# Side-chain replacements in a minibinder against a chytrid glutaredoxin domain

The starting design was an 88-residue helical minibinder that laid its first and fourth helices against a glutaredoxin domain-containing protein from Chytridiomycota incertae sedis.

Target sequence: MASAEVQKIVKDLINSNKVVVFSKSYCPYCKATKQLLTSLKIQFALLELDQVSNGSSIQDYIEELTGQRTVPNTFINGKSIGGNDKLQALNSSGQLTKLLQD

Starting binder sequence: DEEEEEPTEEEKELLRQAYEYVSERILADNGEEVARRSLRYAIRILGRLGSRYRSIIRKIREAENIQEALNYFFDFFMARVMPEEFAQ

Every structure and outcome described here was predicted by computation, not measured.

Binder residues S23, I26, L27, L70, F74 and M78 covered the target stretch Y26, C27, P28 and Y29. Around this patch, binder Y19, N30, N71 and D75 made polar contacts, while Q67 and E68 rested against target T70. Replacements always refer to the binder.

## Trial 1: N30D and D75M

Together, N30D and D75M were predicted to be strongly deleterious. Loop residue N30 had hydrogen-bonded to target Y29, N84 and Q88. On helix 4, D75 had formed a salt bridge with target K24 and a hydrogen bond to Y26. The variant could not be placed reliably, and the pairing obscured each replacement's share.

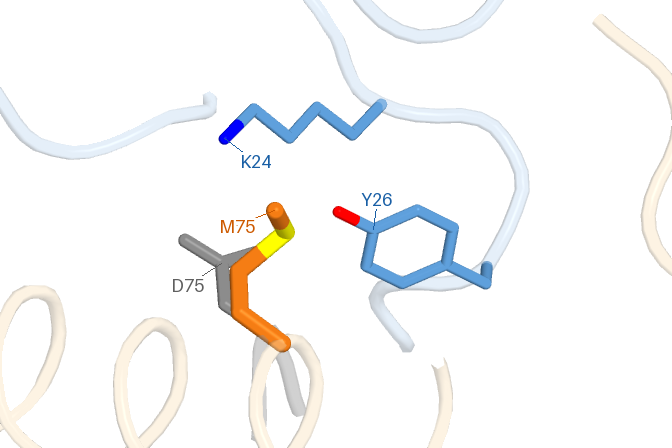
D75M overlaid on the earlier pose near target K24 and Y26, with the old side chain gray, the new one orange and target residues blue. Only one of the repeated predictions is pictured each time, with dashes for its possible hydrogen bonds; some don't hold up in repeat predictions, and the text doesn't count them.

## Trial 2: D75V

With D75V alone, predicted affinity fell sharply, and the pose was again uncertain. Valine can neither pair with target K24 nor hydrogen-bond to Y26, suggesting that the carboxylate anchored the binder.

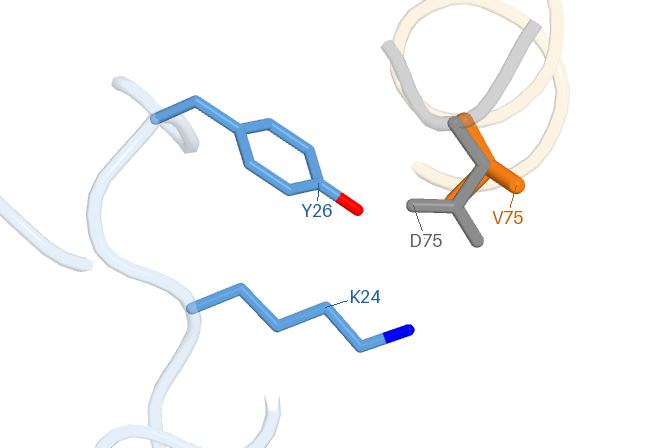
D75V beside target K24 and Y26.

## Trial 3: S23G and A35N

The predicted effect of S23G with A35N was strongly negative. S23 on helix 1 had rested on target P28, and A35 on helix 2 had grazed Y29. No dependable pose emerged. Glycine may have loosened its helix, or asparagine may have crowded Y29.

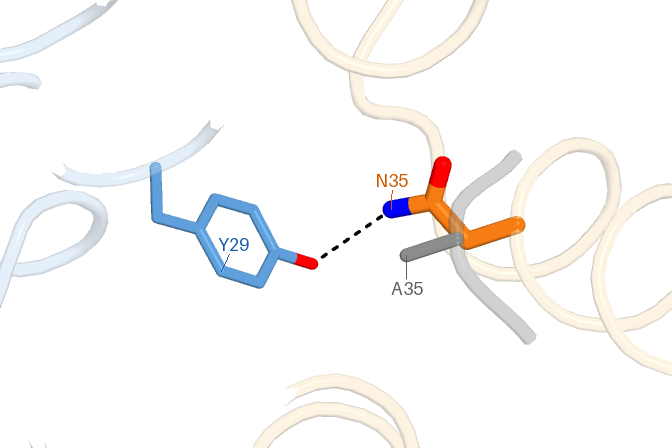
A35N near target Y29.

## Trial 4: N65S

N65S was predicted to be beneficial, and the variant became the current lead. Neither side chain at this loop position kept contact with the target, so the contacts did not explain the gain.

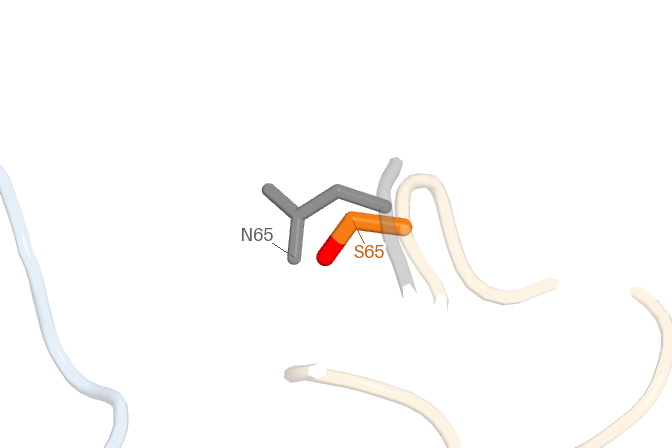
N65S, with no target residue close enough to draw.

## Trial 5: Q67E

Q67E was predicted to be neutral and was not retained. On helix 4, glutamine had only brushed target T70 and D85. Glutamate lay against Y29 and T70 but brought its negative charge near D85, so repulsion may have offset the closer fit.

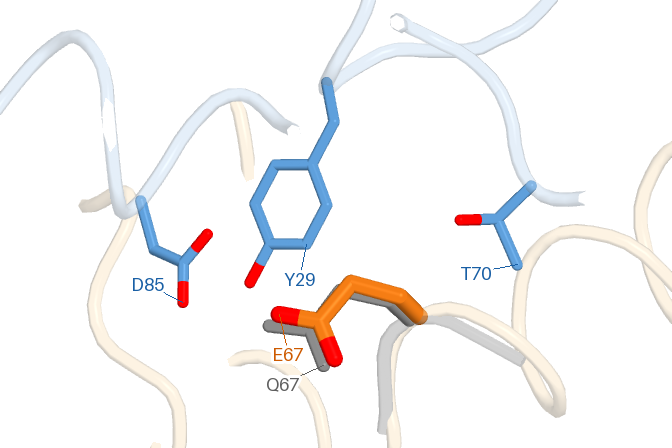
Q67E among target Y29, T70 and D85.

## Trial 6: D75L

D75L was predicted to be severely damaging and left no trustworthy pose. Leucine resembles aspartate in shape but cannot make its bonds to target K24 and Y26, pointing again to a need for polar chemistry here.

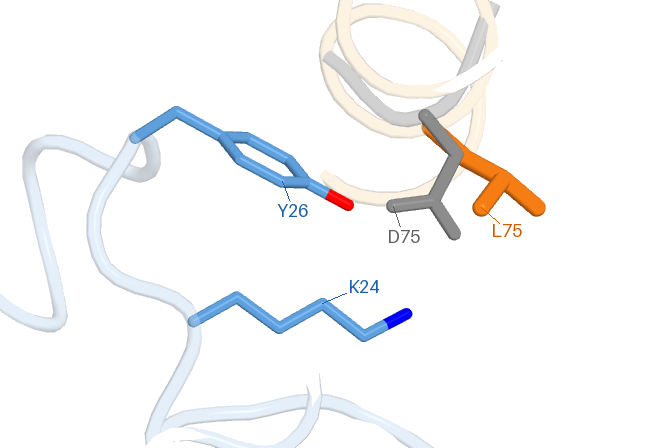
D75L overlaid on the earlier pose beside target K24 and Y26.

## Trial 7: L27F

Predicted affinity fell with L27F. Leucine on helix 1 had contacted target P28 and K31, whereas phenylalanine reached K31, A32 and Q35. The larger ring apparently gave up a useful nonpolar fit against the proline.

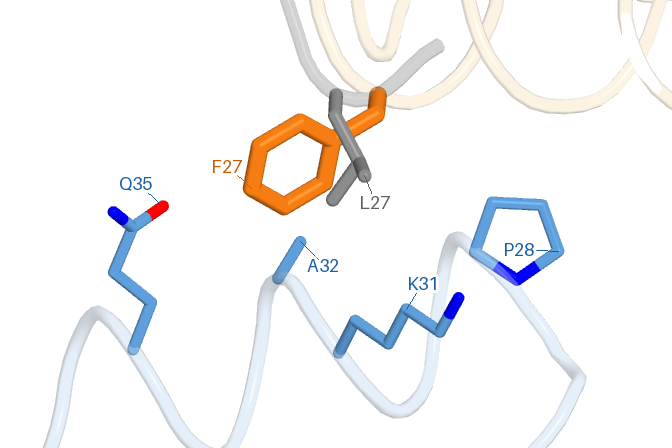
L27F with target P28, K31, A32 and Q35.

## Trial 8: Q67E and M78A

Q67E combined with M78A was predicted to be advantageous, and both entered the current lead. E67 touched target T70, still close to D85. On helix 4, alanine preserved the contact methionine had made with target Y26. Since Q67E alone had changed little, the gain probably came from M78A, by itself or in concert with E67.

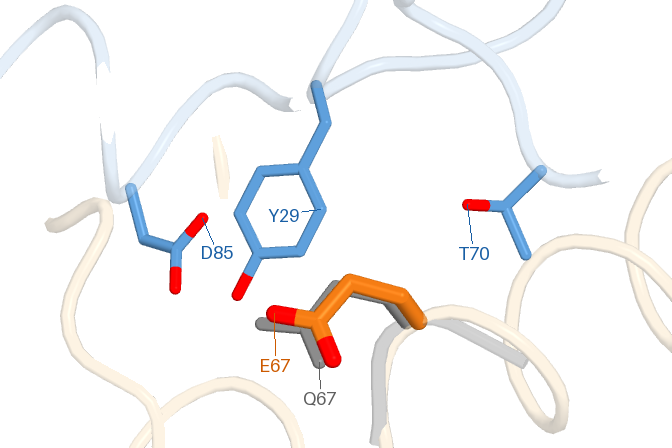
Q67E near target Y29, T70 and D85.

## Trial 9: A78G

For A78G, the predicted effect was strongly negative. Alanine had sat against target Y26, which glycine scarcely reached. A methyl group seemed sufficient here, and removing it may have cost both packing and helix stability.

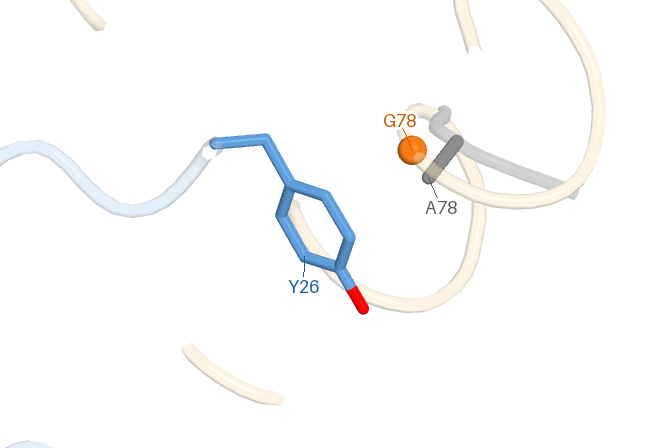
A78G next to target Y26.

## Trial 10: I45V

I45V was predicted to be tolerated, leaving the current lead unchanged. Neither side chain at this helix 2 position engaged the target. Elsewhere, binder F74 gained contact with target C27, and binder E68 lost contact with target T70.

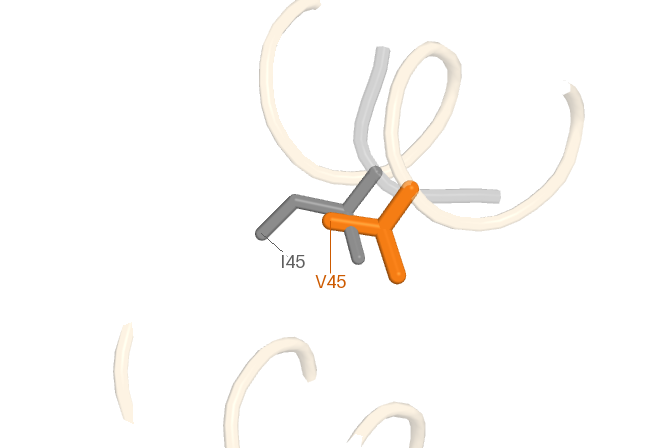
I45V, with no target residue within drawing range.

## Trial 11: S23T

Predicted affinity held steady with S23T, which was not kept. In the current lead, serine only skimmed target P28 and K31. Threonine settled against P28, and binder F74 picked up target C27, so the extra methyl group appeared to fit without helping.

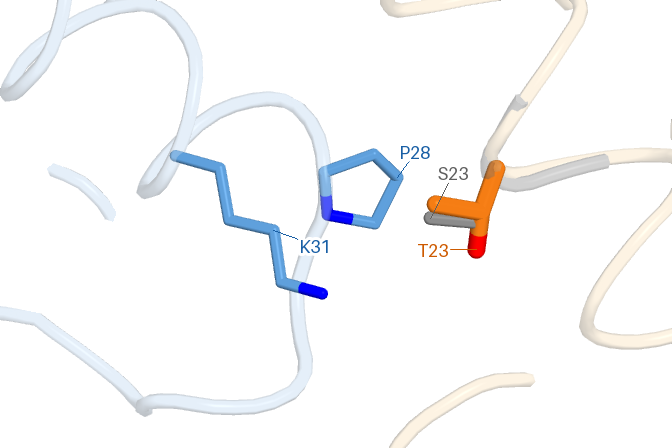
S23T beside target P28 and K31.

## Trial 12: N71S

N71S was predicted to be strongly deleterious. On helix 4, asparagine had leaned on target T70 and hydrogen-bonded to the V71 backbone. Serine, presumably too short, did neither. Binder N30 also lost its backbone hydrogen bond to target Y29, and binder E68 its contact with T70.

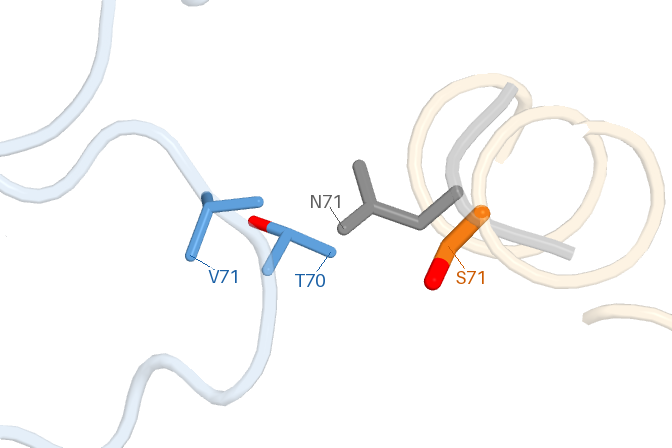
N71S near target T70 and V71.

## Trial 13: Q88R

The predicted effect of Q88R was neutral, and it was set aside. The binder's terminal glutamine had made a backbone hydrogen bond to target Q51, which appeared dispensable, since arginine made no lasting contact. Binder F74 again gained target C27.

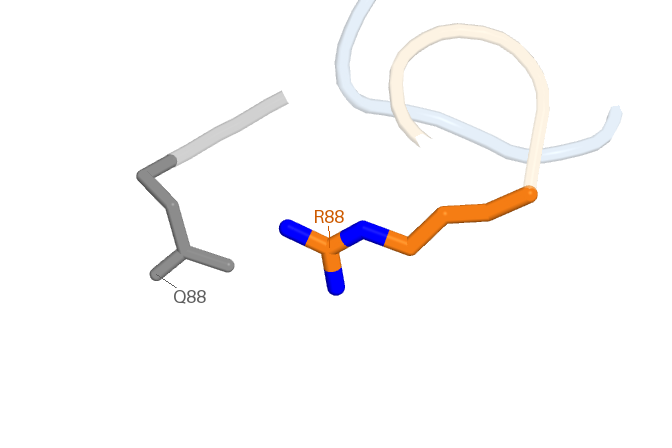
Q88R, with the old binder overlaid on the new pose and no target residue near enough to draw.

## Trial 14: I26L and N71Q

With I26L and N71Q together, predicted affinity fell steeply. Leucine on helix 1 kept isoleucine's contacts with target P28 and Y29. Glutamine kept the T70 contact and the V71 backbone hydrogen bond, and binder N30 added packing against target Y29. The contacts therefore did not explain the loss, and neither replacement was isolated.

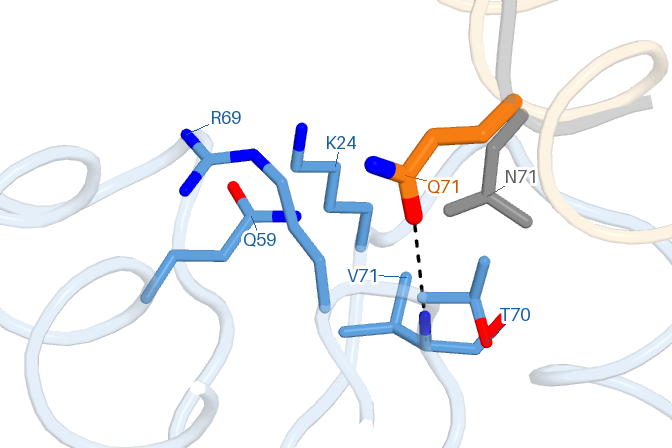
N71Q with target K24, Q59, R69, T70 and V71.

## Trial 15: Y19V

Y19V was predicted to be neutral and was not adopted. Tyrosine on helix 1 had hydrogen-bonded to the backbone of target Y26. Valine lost touch with the target, while binder D75 nestled against target K24. That hydrogen bond seemed to contribute little.

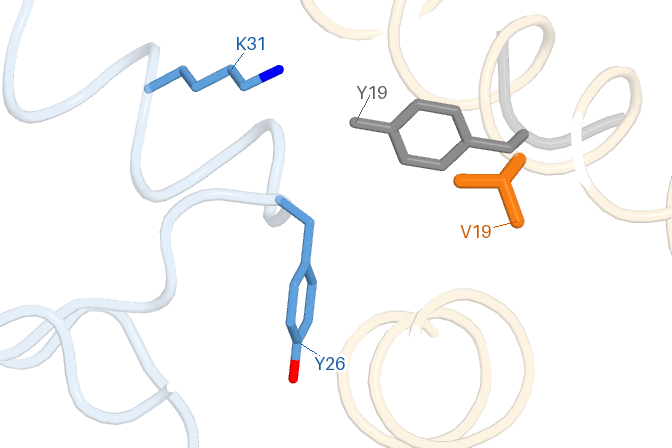
Y19V near target Y26 and K31.

## Trial 16: N30F and F74M

The pair N30F and F74M was predicted to be damaging. F30 traded hydrogen bonds to target Y29, N84 and Q88 for packing against Y29 and Q88. On helix 4, M74 kept phenylalanine's contacts with target Y26 and P28 and added C27. Either the lost hydrogen bonds or the lost rigid ring could have been responsible.

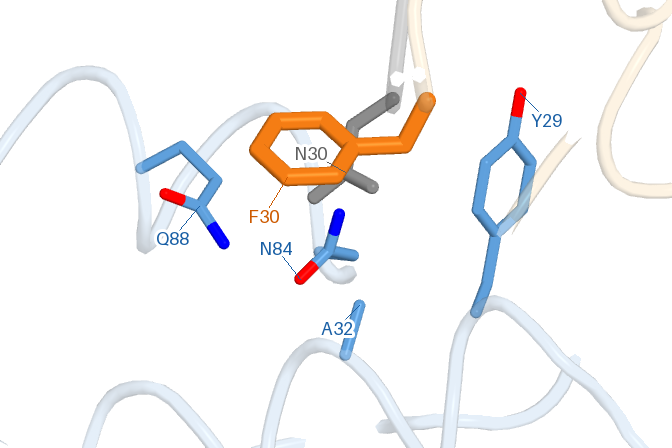
N30F among target Y29, A32, N84 and Q88.

## Trial 17: A35G

Predicted affinity rose with A35G, which joined the current lead. Like alanine, glycine only grazed target Y29, but binder N30 and F74 now pressed against that tyrosine. N30 lost its backbone hydrogen bond to Y29, and binder E67 let go of target T70. Removing the methyl group may have let the binder settle around Y29.

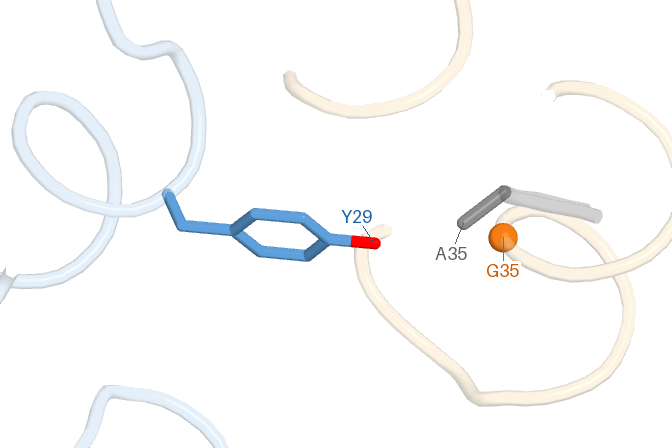
A35G near target Y29.

## Trial 18: E20I

E20I was predicted to be beneficial and was carried forward. Neither side chain at this helix 1 position held a target contact, although binder E67 newly met target N84. Any effect was probably indirect, and the contacts did not establish its cause.

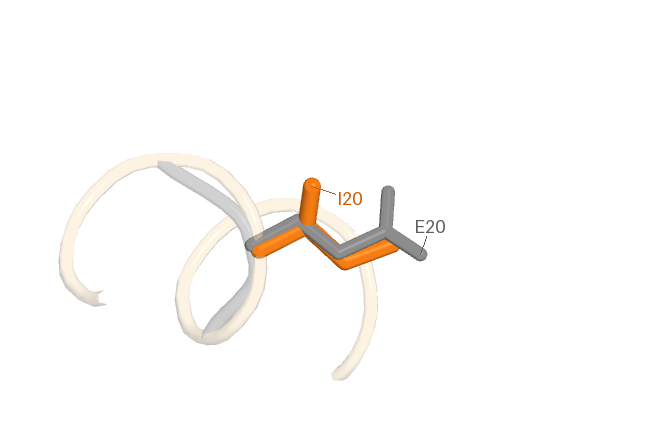
E20I, with no target residue close enough to show.

## The resulting design

The best design carried E20I, A35G, N65S, Q67E and M78A. It was predicted to bind far better than the start, with a confidently modelled interface.

Final binder sequence: DEEEEEPTEEEKELLRQAYIYVSERILADNGEEVGRRSLRYAIRILGRLGSRYRSIIRKIREAESIEEALNYFFDFFAARVMPEEFAQ

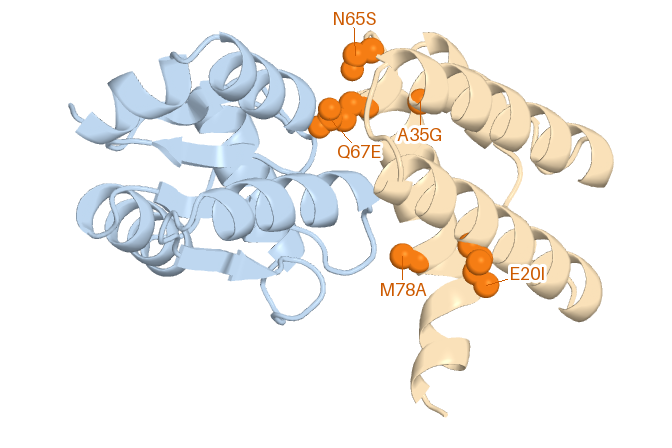
The final complex, with the target pale blue, the binder pale orange and the side chains that differ from the start as orange spheres.

## What this target wants from a binder

The predictions favored nonpolar cover over target Y26, P28 and Y29, supplied by binder I26, L27, L70 and F74, with M82 also reaching Y26 in the final model. Modest size suited several positions: leucine rather than phenylalanine at binder position 27, serine or threonine at 23, glycine at 35, and alanine at 78 in the presence of E67.

The clearest polar preferences were binder D75, facing target K24 and Y26, and binder N71, reaching the target V71 backbone. Binder N30 and E67 both hydrogen-bonded to target N84 in the final model, although N30 was never replaced alone and E67 by itself was neutral. Binder S65 and I20 were favored without touching the target.

The predictions argued most strongly against hydrophobic side chains at binder position 75, serine at 71 and glycine at 78. They also disfavored combining I26L with N71Q, even though the same contacts survived.